Mutating a minibinder against a Janthinobacterium AAA family ATPase

Target, an AAA family ATPase from Janthinobacterium: MKSIFLNGTVGVGKSTIAEHLGACLAARSTPHAVIDLDSIRQYWPASARDPFNLEIELLNLAALAANFERAGAQYLVIAGVIESVNSAARYRAALRGKSLFICRLMAPSEVILRRLQVRHQNDSKALQWHLQRSLELDLILRDANVDDTVIECAGSSPHEIAETVFSVVGCATGTALPANNQIRFS

Starting minibinder: MKEKKKAYKKIRKEARREAKRLKRMLKRFDKNGKNSDKGQKKYLKKVEKALEEIRSEMIKNGLSKKERREIMKEFFKELAGFDDKDKRKRDS

Predicted complex (target, then binder):
Amino acid sequence: MKSIFLNGTVGVGKSTIAEHLGACLAARSTPHAVIDLDSIRQYWPASARDPFNLEIELLNLAALAANFERAGAQYLVIAGVIESVNSAARYRAALRGKSLFICRLMAPSEVILRRLQVRHQNDSKALQWHLQRSLELDLILRDANVDDTVIECAGSSPHEIAETVFSVVGCATGTALPANNQIRFS
Amino acid sequence: MKEKKKAYKKIRKEARREAKRLKRMLKRFDKNGKNSDKGQKKYLKKVEKALEEIRSEMIKNGLSKKERREIMKEFFKELAGFDDKDKRKRDS
């Protein structure tokens, strides 16, 4: 089983691209699973030692990945955040050292603003918090240098972005095609 | 080095001052009823410019990743006026 980790800041569209990547794989009759990490860490109350439920998330990811592999999944698509080398190592361990390709999605802050405006209609405090968190996390991800590739999403449909992710993963995993590192979205 | 600590404290102080300036600019937009799309884009561009200038200065002075994260965390705390106690909203 080969894992594709869609990394990126708040509001970049990770979950949407993950869904479209699943659709791309389904169109190719390729057995796969899709996991949004935010959905597998929703435990209450969070402990003081683990305020974001990372330990529960990693346990659940390991169990789910093992179950999906046993079911015959060839790809595992993961939407989430890897913000450090230590965090990347923990995700690799949860996947039992199986193949993990980390793809960071980027979008112009104006595009992110529009997505957050739609998401947080009539809640200006939530909008400002998520926008500022998006800017902060983007800087953290730029410094982390944990991504195998970076994809600029500006001007492309979710379908086009998902197809590009799949193409880049194919080139990186030993497809004999020449890699073109100039991945553009218009 | 003690020179790096002096640069850290100076940049930290400048970052907080810049965040306060930008926060006041946002409040003036809200007070005037200018929560227009154009006003938000202008504000966002000014925030991004300030962030890149602060980040460039931190890298130039050799601040560690941990030091840079701390300065940026304080910048955003000042800019938003949000307390870190609102951690549950960070998961969405």
């Amino acid at each position: 089983m080969k894992s594709i980790f869609l990394n990126g800041t708040v509001g970049v569209g990770k979950s949407t691209i993950a869904e479209h990547l699943g659709a791309c794989l389904a169109a190719r009759s390729t057995p796969h699973a899709v996991i949004d990490l935010d959905s597998i860490r929703q435990y209450w109350p969070a402990s003081a030692r683990d305020p974001f439920n990372l330990e529960i998330e990693l346990l659940n990811l390991a169990a789910l990945a093992a179950n999906f592999e046993r079911a015959g999944a060839q790809y595992l698509v993961i939407a989430g955040v890897i913000e450090s080398v230590n965090s990347a190592a923990r995700y690799r361990a949860a996947l039992r050292g199986k193949s993990l390709f980390i793809c960071r999605l980027m979008a112009p802050s104006e595009v992110i603003l529009r997505r957050l405006q739609v998401r947080h209609q009539n809640d200006s405090k939530a909008l400002q918090w998520h926008l500022q968190r998006s800017l902060e996390l983007d800087l953290i991800l730029r410094d982390a240098n944990v991504d195998d590739t970076v994809i600029e999403c500006a001007g492309s449909s979710p379908h086009e972005i998902a197809e590009t992710v799949f193409s880049v993963v194919g080139c990186a995993t030993g497809t004999a095609l020449p890699a073109n590192n100039q991945i553009r979205f218009s | 080095m003690k020179e790096k600590k002096k640069a850290y404290k100076k940049i930290r102080k400048e970052a907080r001052r810049e965040a306060k300036r930008l926060k006041r600019m946002l409040k003036r937009f809200d007070k005037n009823g200018k929560n227009s799309d154009k006003g938000q884009k202008k504000y966002l561009k000014k925030v991004e410019k300030a962030l890149e200038e602060i980040r460039s200065e931190m890298i130039k002075n050799g601040l560690s990743k941990k030091e840079r994260r701390e300065i940026m965390k304080e910048f955003f705390k000042e800019l938003a006026g949000f307390d870190d106690k609102d951690k549950r909203k960070r998961d969405s």

All structures and outcomes here were computed, and none was checked by experiment.

1. The mutant with p.Glu48Gln, p.Arg69Lys and p.Asp91Arg was predicted to be a much worse binder than the starting design. Gln48 kept the hydrogen bond to target Ser109, and position 91 had little contact to lose. Lys69, however, gave up arginine's hydrogen bond to the backbone of target Glu83 and its packing against Ile140, making it the likeliest culprit.

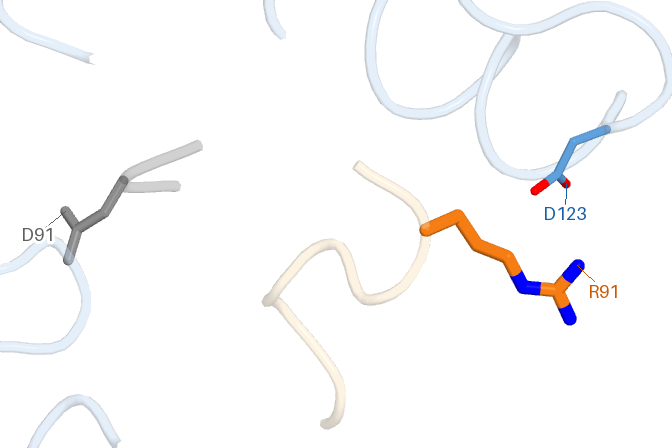
Mutation p.Asp91Arg and target Asp123, with the old binder overlaid on the new pose (old side chain gray, new one orange, target residues blue). Dashes in these pictures mark polar contacts in a single prediction; only those that persist from model to model count as bonds in the text.

2. The model suggested that p.Leu44Phe, p.Glu48Asp and p.Phe82Tyr left affinity far lower than before. Originally, Leu44 lay against target Ser109, Leu113, Leu131 and Leu135, Glu48 bonded to Ser109, and Phe82 rested on Trp129. The mutant could not be placed reliably, so no mutation could be singled out.

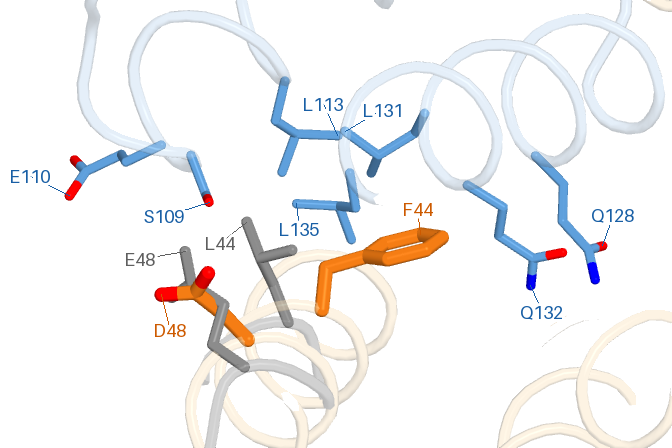
Mutations p.Leu44Phe and p.Glu48Asp with target Ser109, Glu110, Leu113, Gln128, Leu131, Gln132 and Leu135.

3. Next came p.Leu44Gln, p.Glu48Asp and p.Lys73Glu, giving a looser predicted binder. It docked differently: Gln44 bonded to the backbone of target His120, Asp48 paired with Arg114 and Gln117, and Glu73 grazed Ser109. A polar amide at 44 probably suited the target's leucine patch poorly.

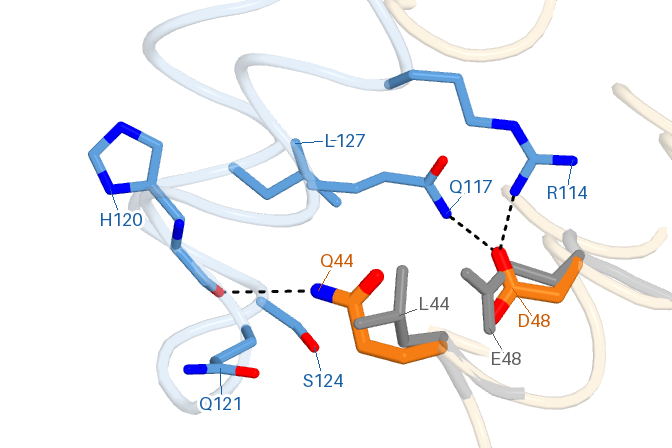
Mutations p.Leu44Gln and p.Glu48Asp, old binder overlaid on the new pose, with target Arg114, Gln117, His120, Gln121, Ser124 and Leu127.

4. Computed binding strength for p.Glu48Arg, p.Arg55Tyr and p.Arg68Ala seemed far below that of the working design, still the starting sequence. No dependable pose emerged. Both replaced arginines had formed salt bridges with target Asp143, so leaving that acid without their positive charge may have been costly.

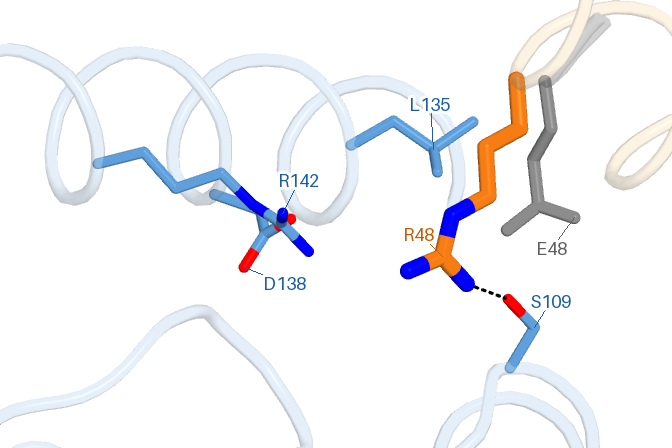
Mutation p.Glu48Arg with target Ser109, Leu135, Asp138 and Arg142.

5. Under p.Leu26Val, p.Tyr43Thr and p.Leu51Phe, modelled binding was much worse. Leu26 and Tyr43 had only brushed the target, whereas Leu51 had packed against its Leu139. A rigid ring may have crowded that spot, though the pose was too uncertain to tell.

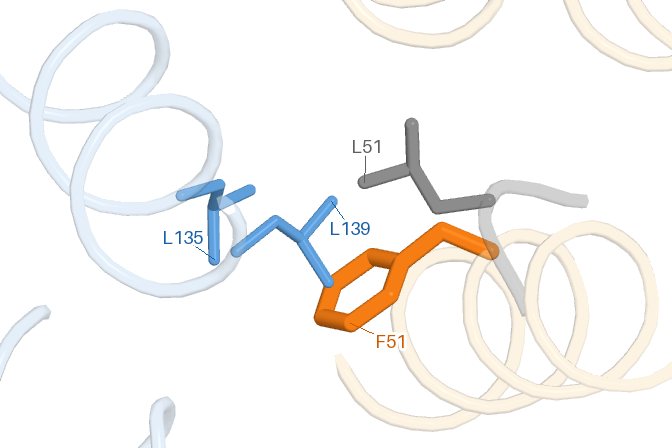
Mutation p.Leu51Phe with target Leu135 and Leu139.

6. Following p.Glu48Pro, p.Phe82Tyr and p.Asp86Trp, the binder was expected to hold less tightly. Trp86 took over from Phe82 on target Trp129, but Pro48 touched Ser109 without a hydrogen bond. Proline may also have distorted the binder's second helix: the pose shifted, and Leu44 left target Ser109, Leu131 and Leu135.

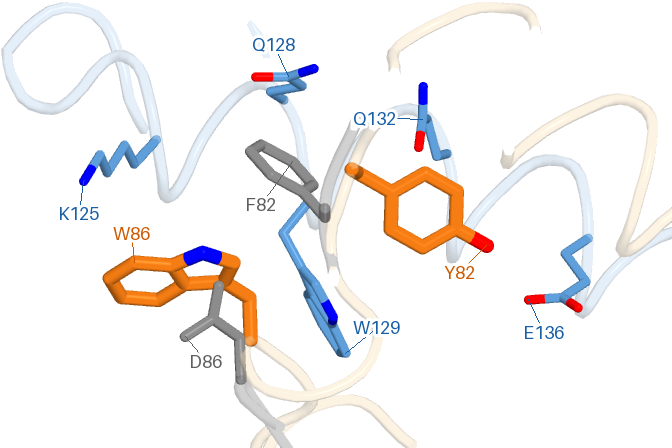
Mutations p.Phe82Tyr and p.Asp86Trp with target Lys125, Gln128, Trp129, Gln132 and Glu136.

7. The combination of p.Leu44Phe, p.Met72Ile and p.Ser92Asp was probably a better binder, by prediction, and became the working design. Phe44 covered target Leu113, Leu131 and Leu135, while Ile72 kept methionine's contact with Leu139. Binder Lys41 and Val47 also settled onto Leu113 and Leu135, respectively. Fuller hydrophobic packing plausibly outweighed placing Asp92 near the like-charged target Asp38. Evidently Phe44 alone had not doomed mutant 2.

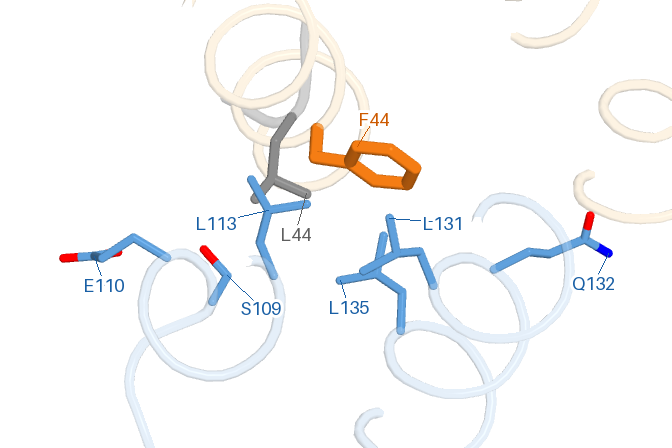
Mutation p.Leu44Phe with target Ser109, Glu110, Leu113, Leu131, Gln132 and Leu135.

8. According to the model, p.Lys45Tyr, p.Arg68Asn and p.Arg88Ile left affinity far lower. Position 45 lost its salt bridge to target Glu110, and position 68 its bridge to Asp143, while Ile88 merely skimmed Trp129. The shifted pose offered new hydrogen bonds to target Gln117 and Gln132, apparently too little compensation.

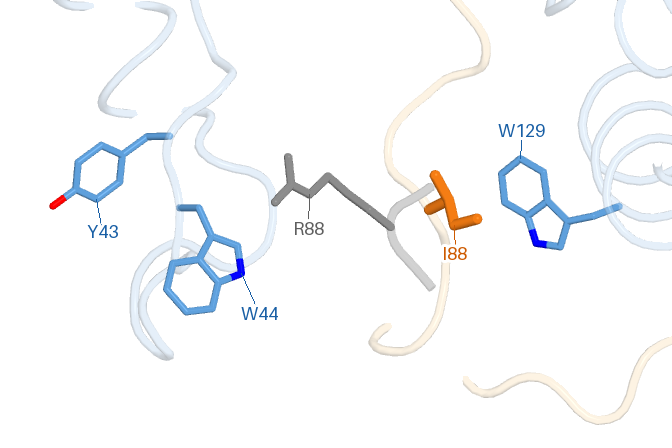
Mutation p.Arg88Ile with target Tyr43, Trp44 and Trp129.

9. Evaluating p.Lys41Arg, p.Arg55His and p.Asp91Arg gave a tighter predicted binder, the new working design. Arg41 stayed on target Leu113, and Arg91 remained peripheral. Arg55 had bridged to target Asp143 while sitting close to the positive Arg142. His55 hydrogen-bonded to Asp143 and packed against Leu139, perhaps keeping the attraction without the repulsion. Binder Asp37 also gained a hydrogen bond to target Gln117.

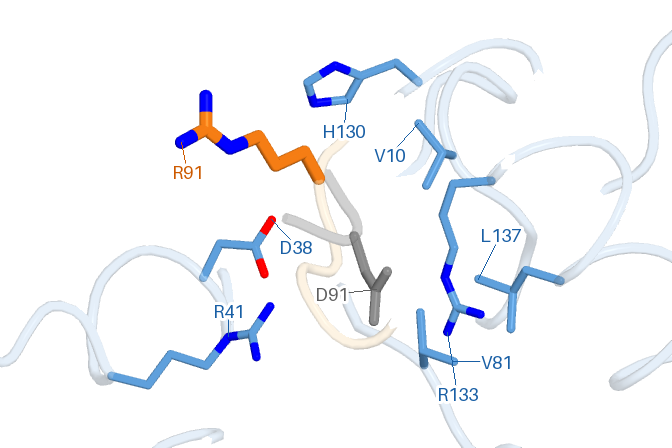
Mutation p.Asp91Arg with target Val10, Asp38, Arg41, Val81, His130, Arg133 and Leu137.

10. Predicted binding strength with p.Arg68Asp and p.Lys85Val fell far below the working design's. Position 85 made no lasting contact either way, pointing to the charge reversal at 68, where a salt bridge to target Asp143 became a meeting of like charges. Binder Arg69 also lost its bridge to target Glu83, and Phe76 its contact with Leu135.

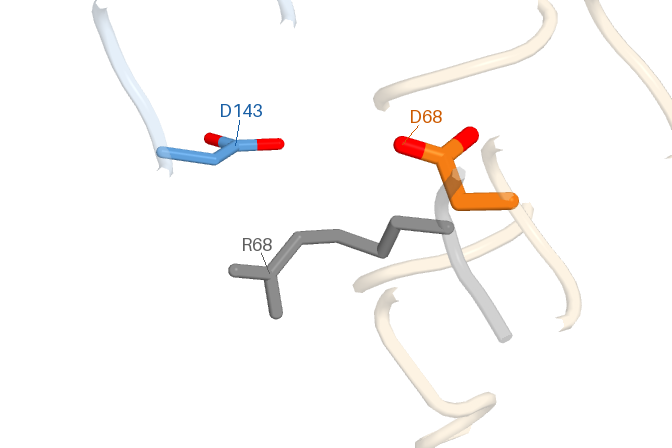
Mutation p.Arg68Asp with target Asp143.

11. Under p.Lys87Ala, p.Arg88Lys and p.Asp92Lys, computed binding was essentially unaffected, and the working design stood. The pose shifted, and the binder's tail lost salt bridges to target Glu136 and Arg119 and packing against Phe52. Those contacts apparently contributed little.

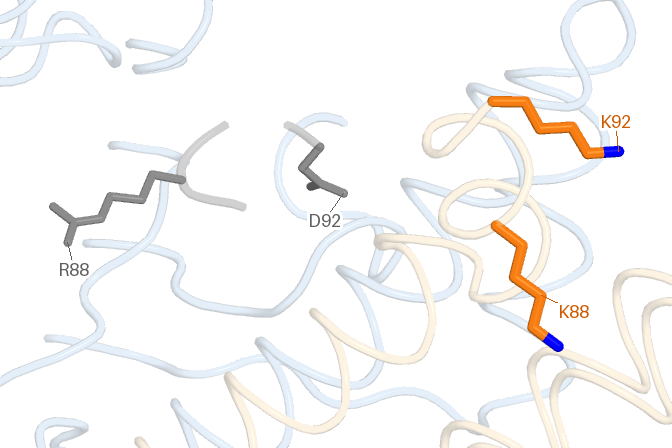
Mutations p.Asp92Lys and p.Arg88Lys, old binder overlaid on the new pose, with no target residue near enough to draw.

12. Following p.Asp84Gly, p.Lys85Gln and p.Arg88Lys, the binder was expected to hold about as tightly, and the mutations were dropped. Position 84 stayed clear of the target, Gln85 picked up target Trp129, and binder Lys89 replaced Arg88 against Phe52. The tail seemed able to trade contacts freely.

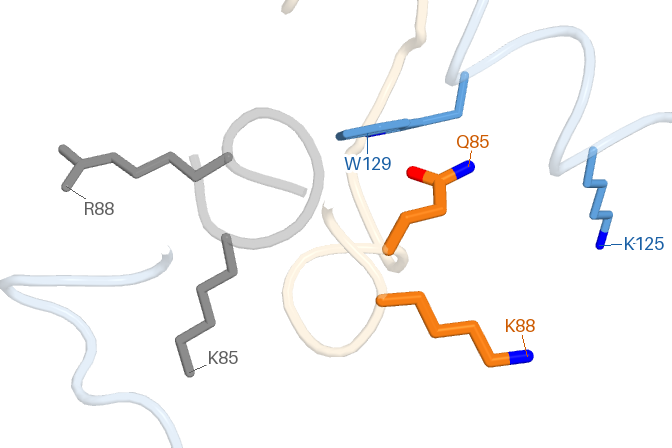
Mutations p.Arg88Lys and p.Lys85Gln, old binder overlaid on the new pose, with target Lys125 and Trp129.

13. The pair p.Val47Met and p.Leu51Ser made a better predicted binder and was carried forward. The longer Met47 reached target Gln132 as well as Leu135, whereas Ser51 largely surrendered leucine's packing on Leu135 and Leu139. The pose shifted, bringing binder Gln40 onto target Leu127 and Arg41 into a salt bridge with Glu110. A smaller residue at 51 may have let the helix reseat, but neither mutation was tried alone.

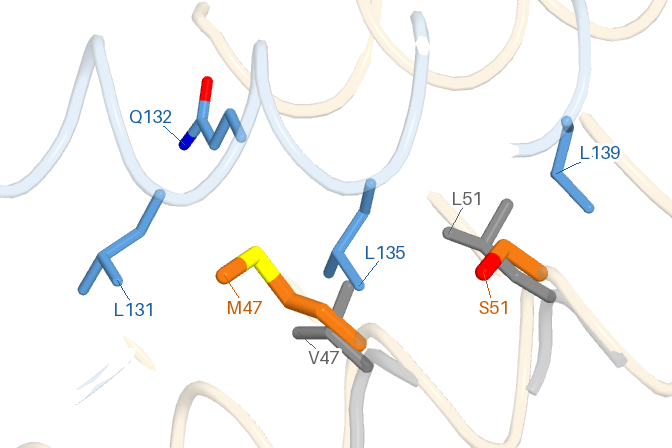
Mutations p.Val47Met and p.Leu51Ser with target Leu131, Gln132, Leu135 and Leu139.

14. The model put affinity with p.Gln40Asn, p.Lys45Phe and p.Asp83Leu about where it had been, so the working design stayed. In a shifted pose, Asn40 bonded to target Gln128 instead of Gln117. Phe45 traded the Glu110 salt bridge for packing on Glu110 and Leu113, and Leu83 met Gln128 and Trp129. New packing may have offset the lost polar contacts.

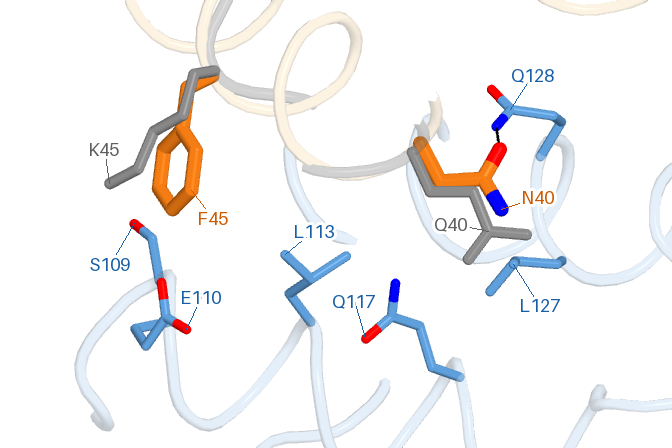
Mutations p.Gln40Asn and p.Lys45Phe with target Ser109, Glu110, Leu113, Gln117, Leu127 and Gln128.

15. With p.Asp37Glu, p.Tyr43Glu and p.Glu52His under evaluation, the predicted binder was about as tight, and was not kept. Positions 37 and 43 lost hydrogen bonds to target Gln117 and Gln132, respectively. His52 packed on Leu139, shedding both glutamate's attraction to Arg142 and its repulsion from Asp138, which possibly cancelled.

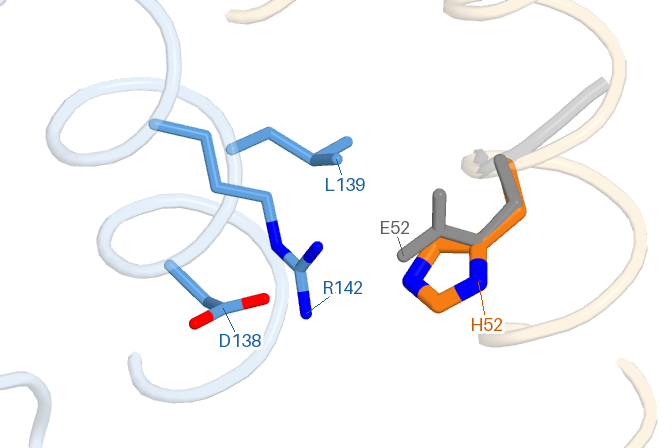
Mutation p.Glu52His with target Asp138, Leu139 and Arg142.

16. Modelled binding strength for p.Leu26Phe, p.Phe44Ile and p.Asp86Thr seemed level with the working design, which remained in place. Phe26 lost touch with target Gln128, and Thr86 only grazed Trp129. Ile44 no longer reached Leu135 but kept Ser109, Leu113 and Leu131, suggesting that this site needed a hydrophobic side chain, though not necessarily a ring.

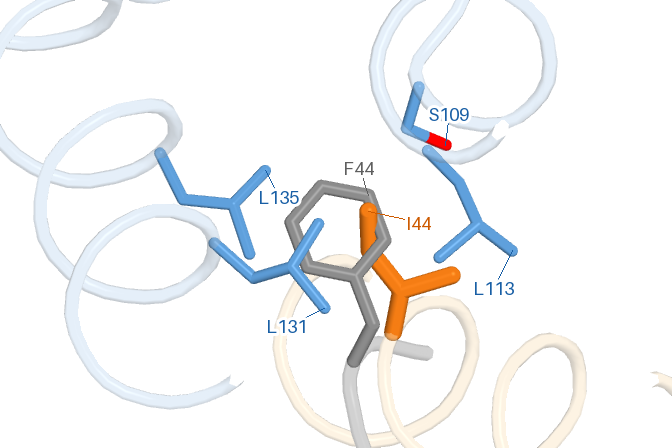
Mutation p.Phe44Ile with target Ser109, Leu113, Leu131 and Leu135.

17. Under p.Glu48Gln and p.Asp83Leu, predicted binding hardly changed, and neither was adopted. Gln48 preserved the hydrogen bond to target Ser109 and the packing on Leu135, while Leu83 brushed Trp129 and Gln132. Reach and hydrogen bonding thus seemed to matter more than charge at 48. With Gln48 and Arg91 both tolerated, albeit in other backgrounds, suspicion for mutant 1 rested further on Lys69.

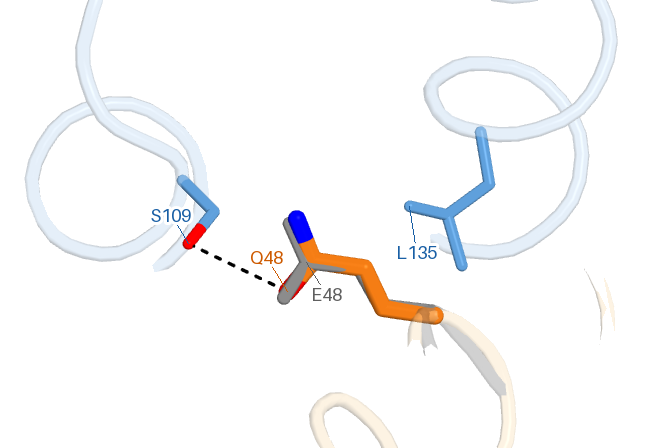
Mutation p.Glu48Gln with target Ser109 and Leu135.

The best design overall was mutant 13, predicted to bind far better than the start, with a confidently modelled interface. It carried p.Lys41Arg, p.Leu44Phe, p.Val47Met, p.Leu51Ser, p.Arg55His, p.Met72Ile, p.Asp91Arg and p.Ser92Asp.

Final sequence: MKEKKKAYKKIRKEARREAKRLKRMLKRFDKNGKNSDKGQRKYFKKMEKASEEIHSEMIKNGLSKKERREIIKEFFKELAGFDDKDKRKRRD

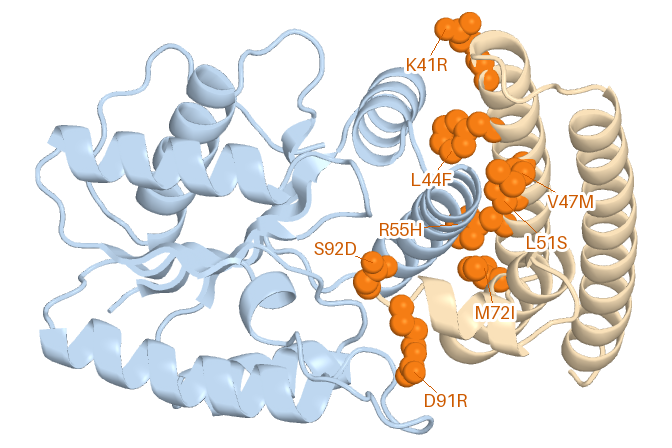
The final complex, with the target pale blue, the binder pale orange and side chains that differ from the start as orange spheres.

The predictions favored a binder whose second and third helices covered target Leu113, Leu131, Leu135 and Leu139 with hydrophobic side chains. Phenylalanine or isoleucine served at binder position 44, supported by Met47, Ile72 and Phe76, with room for a small residue at 51.

Around that core, they favored arginine at binder position 68 for target Asp143, arginine at 69 for Glu83, and glutamate or glutamine at 48 for Ser109. Histidine at 55 suited the spot where target Arg142 and Asp143 sit side by side. The binder's tail from about 83 onward tolerated many changes.

The predictions argued against an acid facing target Asp143 and against removing binder Arg68, whose every replacement came with a large loss. Lysine at 69, glutamine at 44, phenylalanine at 51, and aspartate, arginine or proline at 48 also looked best avoided, although each was seen only alongside other mutations.